Designing a minibinder against a Pseudomonas DUF2867 protein

How does a small, soluble protein grip a greasy surface that also carries positive charge? That is the problem posed by our target, a DUF2867 domain-containing protein from Pseudomonas. Its mostly helical site mixes leucines and aromatic rings with lysine and arginine.

Here is the target: MVHPADVPASSVLRMLSTTAWFFDCFARRVTPEQGLTALDAYQRMSRAVPKWINQALWLRDLMVRPFGLKPVAGFNLREQRTPRVGEQLDFFQVAAVTDKELILSLKDSHLDVLISVHLDPNNQLSLTSIVEPHNWLGRLYMRLIAPIHRRVVKAMLGGL

And here is our starting binder, with two helices and 63 residues: MTKKQKKFVRKIWLPFFRKLRKTLRKIKKKSEKTGDADEGEKEFIDLGLDLADYAMEILLEDD

Co-folded model of the target and the binder:
């Protein structure tokens, strides 16, 4: 069951979340087959993304094209491999990876996004999102898409 | 947002969301008559309609 949760105390994003312009955190319980590491869990979620999420991201790219936000295209559009820090995973850059936590970033002229996939010792997987807009357009964009963001996060966690 | 910024985004995004809503309403009606849409298509259509209505409400706020 996917549910709202506190950002894990051991998450690298915990402190940043207390001062973030926007954050949320959702969690679920997982089994070892669903993810032995935070990276495994993320890659399973990305592979299982329903088609409507990628359709929504395509629509997002059309919406933002006149304003110069980076296109994201979609999840699982390229063959998944084990990425290193600094390499791309889907439309994110990998900022950090351990067995227990994957940090993904998307930096844009209008806003920055940080994502944490965190696996605790009790097999709770937490997905934390932090957004820091840089300007009025970033703030307006995030306001428009925040309800959809929650739907996407819940769908990704639910697809494990 | 300033008055100029609001006018600018309305000029671009209001037509976009109006067309999106019109198109998705048409697709939804056709889907209901044929019964062909799978759950993923229904989710996308409903999401798009919700987004269009919500976005236009925000874009048309006076304050």
């Amino acid at each position: 069951m996917v549910h709202p949760a506190d950002v894990p105390a051991s998450s690298v994003l915990r402190m940043l979340s207390t001062t973030a312009w926007f954050f949320d955190c959702f969690a679920r319980r997982v089994t070892p087959e669903q993810g032995l590491t935070a990276l495994d869990a993320y890659q399973r979620m990305s592979r299982a993304v329903p088609k409507w999420i990628n359709q929504a991201l395509w629509l997002r790219d059309l919406m933002v094209r006149p304003f110069g936000l980076k296109p994201v295209a979609g999840f699982n559009l390229r063959e998944q491999r084990t990425p290193r820090v600094g390499e791309q995973l889907d439309f994110f850059q990998v900022a950090a990876v351990t067995d227990k936590e994957l940090i993904l970033s998307l930096k844009d002229s209008h806003l920055d996004v940080l994502i944490s996939v965190h696996l605790d010792p009790n097999n709770q997987l937490s997905l934390t999102s932090i957004v820091e807009p840089h300007n009025w357009l970033g703030r307006l964009y995030m306001r428009l898409i925040a309800p959809i963001h929650r739907r996407v996060v819940k769908a990704m966690l639910g697809g494990l | 947002m300033t008055k100029k910024q609001k006018k600018f985004v309305r000029k671009i995004w209001l037509p976009f969301f109006r067309k999106l809503r019109k198109t998705l309403r048409k697709i939804k009606k056709k889907s209901e008559k044929t019964g062909d849409a799978d759950e993923g298509e229904k989710e996308f259509i409903d999401l798009g309609l919700d987004l269009a209505d919500y976005a236009m409400e925000i874009l048309l706020e006076d304050d």

Every structure and binding effect I describe is computed, not measured. We compare each mutant with the best design so far, which I call the reference.

1. We begin with V9Y/I12W/F16V, in the binder's first helix. Val9 touches target Phe67, Trp136 and Leu140; Ile12 meets target Pro66 and Phe67; Phe16 covers target Leu59, Leu62 and Met63. The predicted call: far worse. No reliable pose emerges, so we keep the starting design. Two enlarged side chains may crowd the interface while the smaller one leaves a gap.

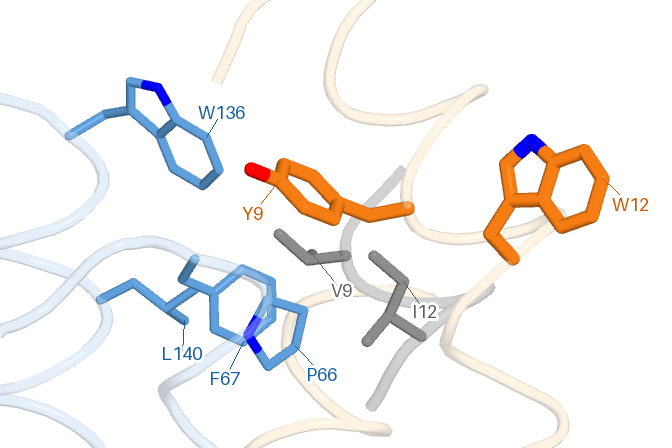
V9Y and I12W, with old side chains gray, new ones orange, and target Pro66, Phe67, Trp136 and Leu140 blue. These views use one predicted model apiece and draw its polar contacts as dashes; some don't hold up in repeat predictions, and the text doesn't count them.

2. Next comes K7R/W13F/G40D. Binder Trp13 hydrogen-bonds to the backbone of target Met63 and nestles among Met63, Phe67, Leu137, Leu140 and Leu144. Binder Lys7 has no lasting contact, and Gly40, in the second helix, grazes target Trp52 and Gln55. Relative to the reference, predicted binding deteriorates sharply. The binder cannot be placed with confidence. Phenylalanine lacks tryptophan's hydrogen-bond donor, a plausible cause, though the other mutations may contribute.

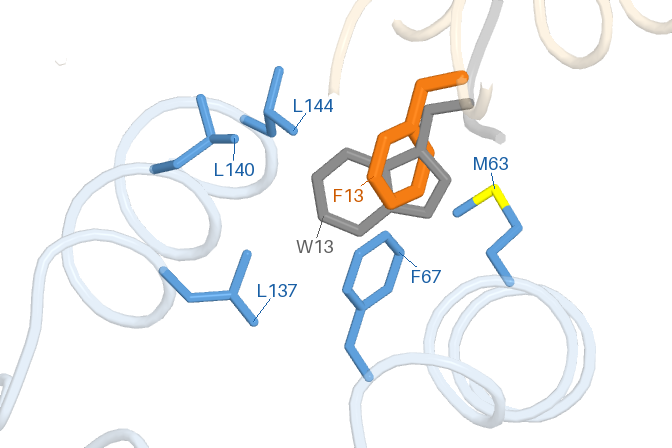
W13F among target Met63, Phe67, Leu137, Leu140 and Leu144.

3. Now take G40N/D46W/Y54Q, all in the second helix. Gly40 skims target Trp52 and Gln55, and Asp46 skims target Arg151. Tyr54 lies against target Leu144 and Pro147 and hydrogen-bonds to the Arg143 backbone. Modelled affinity is greatly diminished versus the reference. Without a trustworthy pose, I can only suggest lost aromatic packing or crowding from the larger replacements.

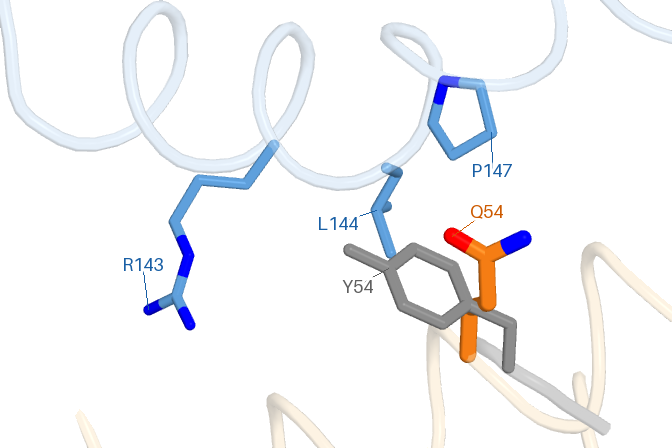
Y54Q beside target Arg143, Leu144 and Pro147.

4. Q5E/G40S/D46N revisits those two light contacts and changes binder Gln5, which rests on target Trp136. On this prediction, the trio would make binding stronger, and it becomes the reference. Glu5 adds a hydrogen bond to target Trp136, Ser40 makes one to the target's Trp52 backbone, and Asn46 still only brushes target Arg151. The new bonds probably help, but we cannot divide the credit.

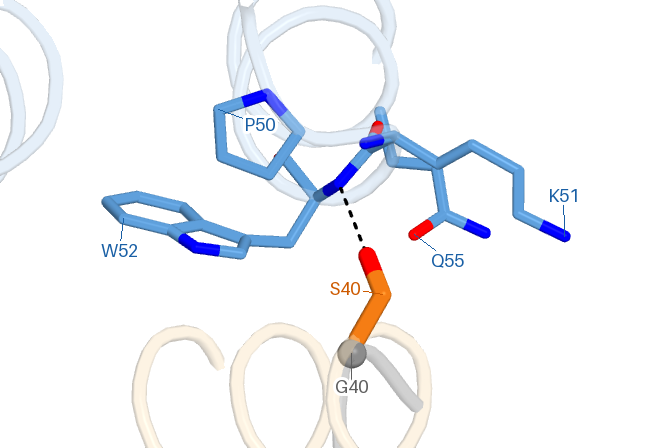
G40S beside target Pro50, Lys51, Trp52 and Gln55.

5. Consider E5Q/L51F/Y54F. Binder Glu5 bonds to target Trp136, Leu51 touches target Ile148, and Tyr54 bonds to the target's Arg143 backbone. The computed call: worse. Phe51 reaches target Met63, Leu144 and Ile145 as well as Ile148. Gln5 and Phe54 preserve their packing but lose the hydrogen bonds, which may cost more than the wider hydrophobic contact returns.

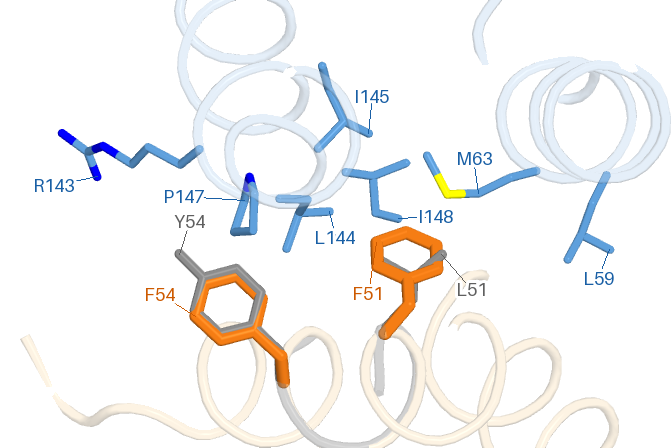
L51F and Y54F with target Met63, Arg143, Leu144, Ile145, Pro147 and Ile148.

6. M1I/W13N/I58Y changes binder Trp13, in its hydrophobic cluster, together with Met1, on target Trp136 and Leu140, and Ile58, on target Arg143 and Leu144. Against the reference, expected binding deteriorates severely. There is no convincing complex to inspect. Small, polar asparagine seems a poor substitute for an indole ring, although it is not isolated here.

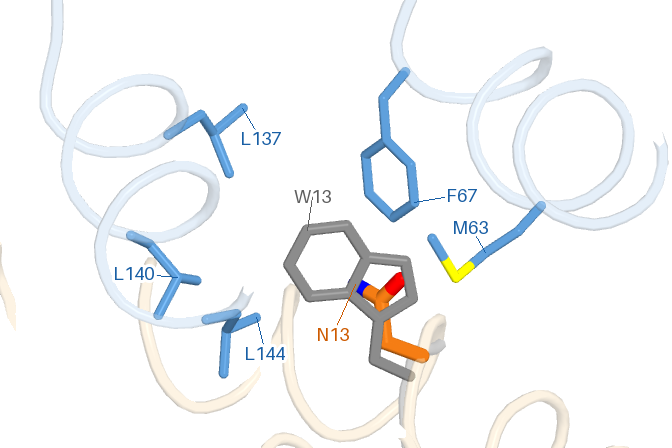
W13N among target Met63, Phe67, Leu137, Leu140 and Leu144.

7. With E5D/L20F/F44Y, we alter binder Glu5, bonded to target Trp136; Leu20, on target Leu59; and Phe44, against target Trp52, Gln55, Ala56 and Leu59. Predicted affinity falls far below that of the reference, and the pose is uncertain. Aspartate may be too short for the hydrogen bond, while the two larger side chains may compete for room around target Leu59.

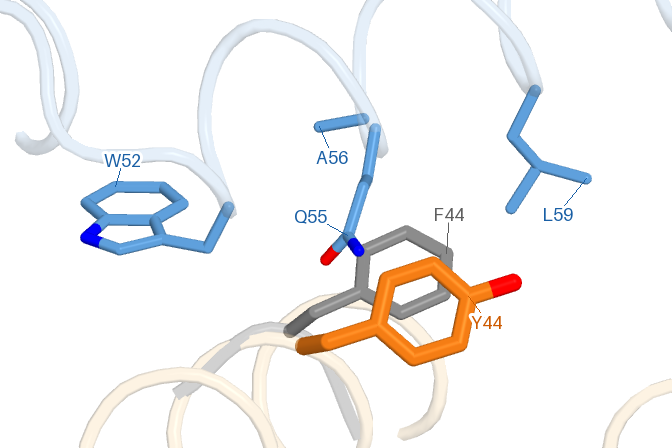
F44Y against target Trp52, Gln55, Ala56 and Leu59.

8. I58V trims one carbon from a binder side chain touching target Arg143 and Leu144. On this prediction, it would make binding weaker. Valine keeps both partners, while binder Phe44 loses contact with target Ala56. Perhaps the helix settles differently, but the local contacts offer no explanation.

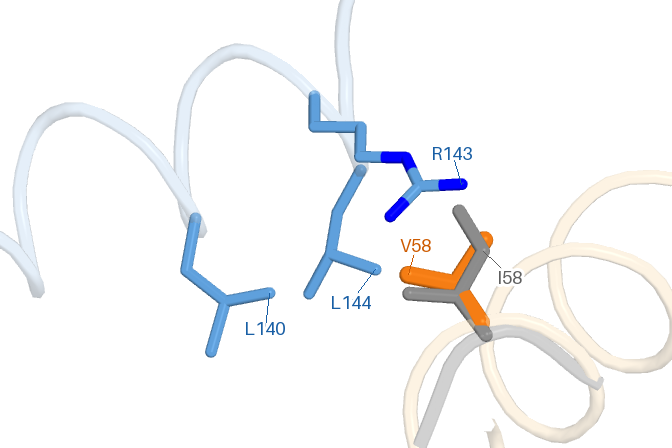
I58V near target Leu140, Arg143 and Leu144.

9. K6L/S31A/I58V combines that same trim with mutations at binder Lys6 and Ser31, first-helix residues without steady target partners. The predicted call: better, and all three carry forward. Leu6 and Ala31 remain unengaged, Val58 keeps its partners, and binder Ala55 now meets target Leu144. Since I58V alone was unfavorable, one or both companions presumably make the difference, perhaps by stabilizing the helix.

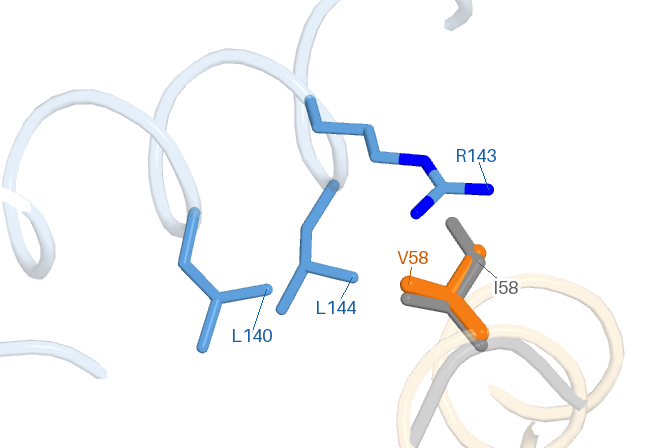
I58V alongside target Leu140, Arg143 and Leu144.

10. Now look at F16V/E43D/F44L. Binder Phe16 and Phe44 cover the target's stretch from Trp52 to Met63, while Glu43 touches target Trp52 and forms a salt bridge with Arg151. Relative to the reference, modelled binding deteriorates steeply. No dependable arrangement appears. Every replacement is smaller, so both packing and charge pairing may fall short.

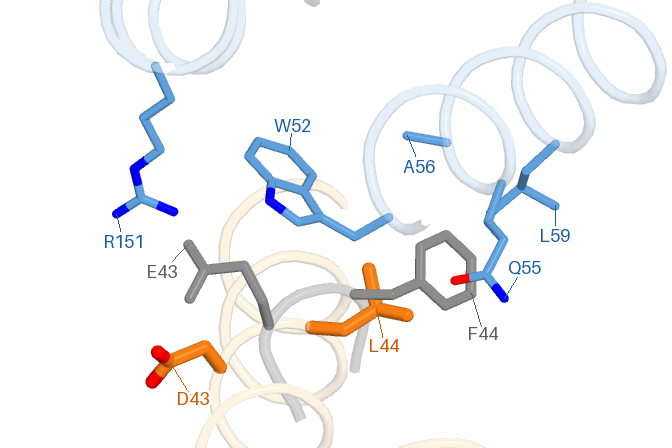
F44L and E43D with target Trp52, Gln55, Ala56, Leu59 and Arg151.

11. D63N neutralizes the side chain of the binder's terminal Asp63, which has no regular target contact. Predicted affinity is roughly retained, and the reference stays. Asn63 finds no partner either. A salt bridge appears between binder Asp38 and target Lys51, without evident benefit.

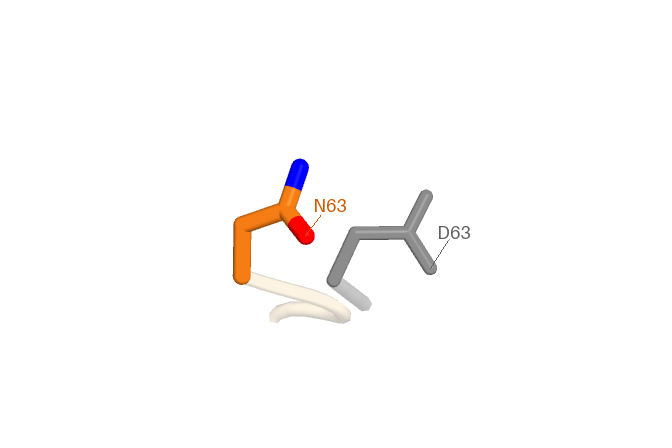
D63N, with no target residue near enough to draw.

12. W13I replaces the binder tryptophan that bonds to the target's Met63 backbone and here contacts Met63, Phe67, Leu140, Tyr141 and Leu144. On this prediction, binding would be far weaker, with no credible pose. This time the mutation stands alone. Hydrophobicity is apparently insufficient: together with the phenylalanine and asparagine mutants, this suggests a need for the broad ring, its hydrogen bond, or both.

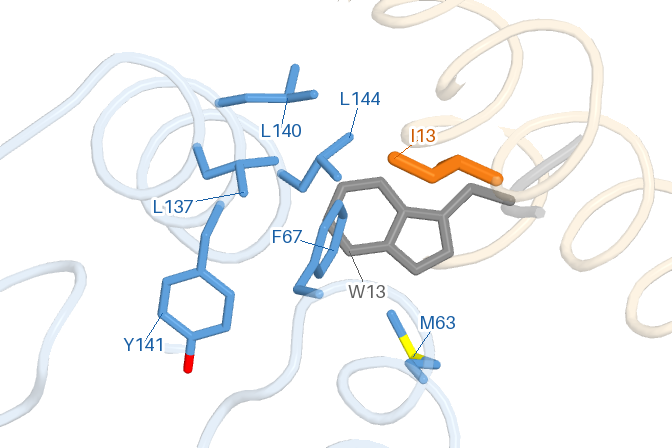
W13I among target Met63, Phe67, Leu137, Leu140, Tyr141 and Leu144.

13. V9I adds a carbon to binder Val9, currently touching target Phe67 and Leu140. The computed call: worse. Isoleucine keeps both and also reaches target Trp136, so lost contacts cannot explain it. Space may be tight, which would also fit the earlier tyrosine mutant.

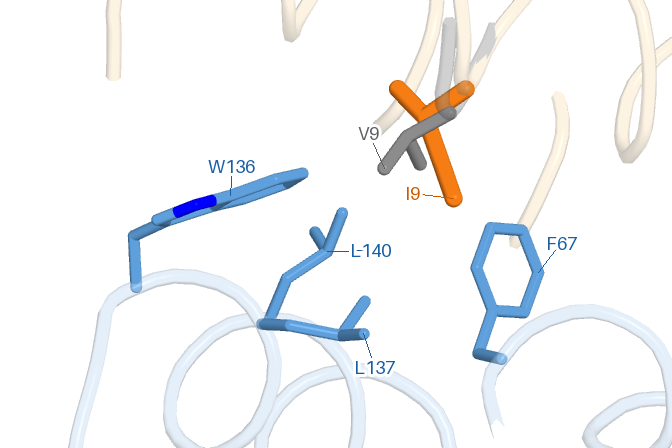
V9I beside target Phe67, Trp136, Leu137 and Leu140.

14. A55S adds a hydroxyl to binder Ala55, which leans on target Leu144 from the second helix. Relative to the reference, predicted binding improves, so we keep it. Serine touches the same leucine and makes no new hydrogen bond to the target. The contacts leave this gain unexplained.

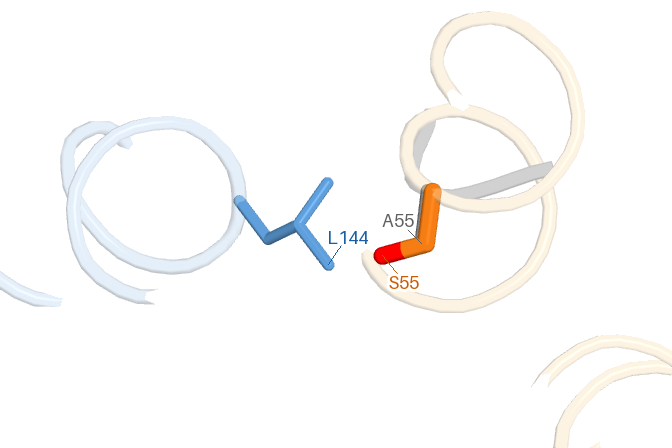
A55S next to target Leu144.

15. E5W puts an aromatic ring where binder Glu5 touches and hydrogen-bonds to target Trp136. Expected affinity is diminished versus the reference. Trp5 still contacts that residue, but the bond disappears, and binder Met1 and Val9 lose target Leu140. A charged acceptor seems more useful here than bulk.

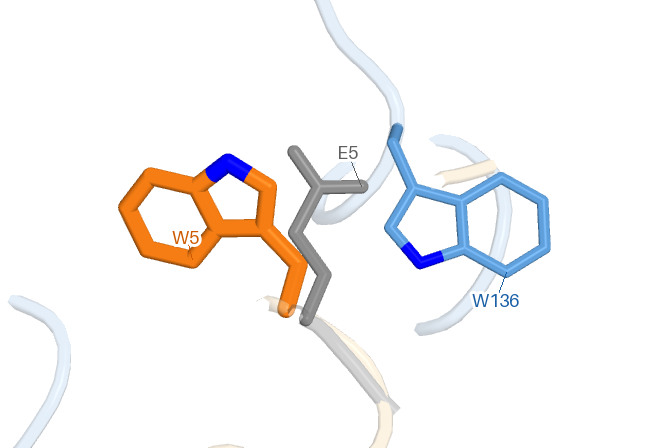
E5W next to target Trp136.

16. E5I/S40E/D50E changes three polar binder residues. Glu5 bonds to target Trp136, Ser40 touches target Lys51 and bonds to the Trp52 backbone, and Asp50 pairs with target Arg151. On this prediction, binding would be much weaker, and the pose is unresolved. Isoleucine's side chain cannot hydrogen-bond, and glutamate may crowd position 40, as aspartate and asparagine may also do. Neither effect is isolated.

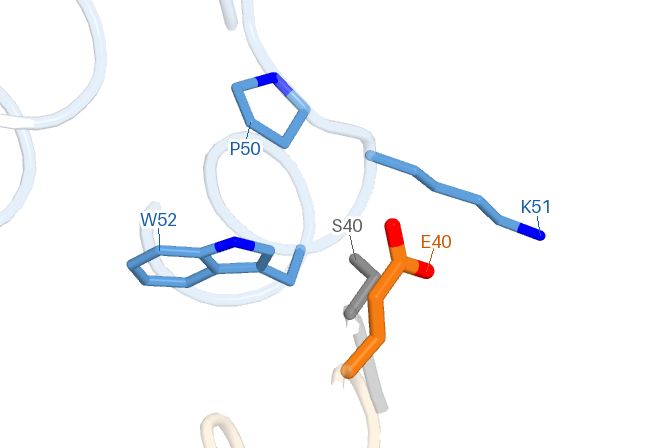
S40E beside target Pro50, Lys51 and Trp52.

Our best design is therefore mutant 14, carrying Q5E/K6L/S31A/G40S/D46N/A55S/I58V. It is predicted to bind far better than the start, through a confidently modelled interface.

Here is its sequence: MTKKELKFVRKIWLPFFRKLRKTLRKIKKKAEKTGDADESEKEFINLGLDLADYSMEVLLEDD

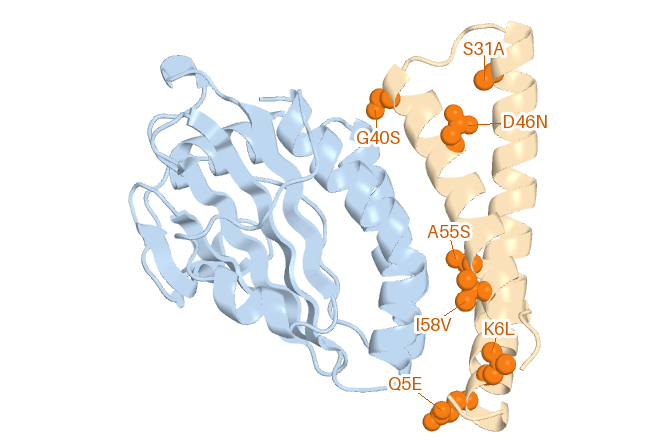
The final complex, with the target pale blue, the binder pale orange, and side chains that differ from the start as orange spheres.

So what does this target want? On the binder's first helix, the predictions favor tryptophan at 13, bonded to the target's Met63 backbone and surrounded by hydrophobic residues. Compact Val9 sits nearby, with Phe8, Ile12 and Phe16 extending the cover. On the second helix, the favored design keeps aromatic Phe44 against target Trp52 and Leu59, Leu47 and Leu51 against target Ile148, and Tyr54 against target Leu144 and Pro147, with a small serine at 55.

Around that core, the predictions favor glutamate at 5 for target Trp136 and serine at 40 for the target's Trp52 backbone. Binder acids answer the positive charges: Asp38 meets target Lys51, Glu43 and Asp50 meet target Arg151, and Glu61 meets target Arg143.

The predictions argue against replacing binder Trp13, enlarging Val9, putting bulk at 5, or shortening Ile58 on its own. Less certainly, because those mutations come in groups, they discourage shrinking the interface aromatics or going larger than serine at 40.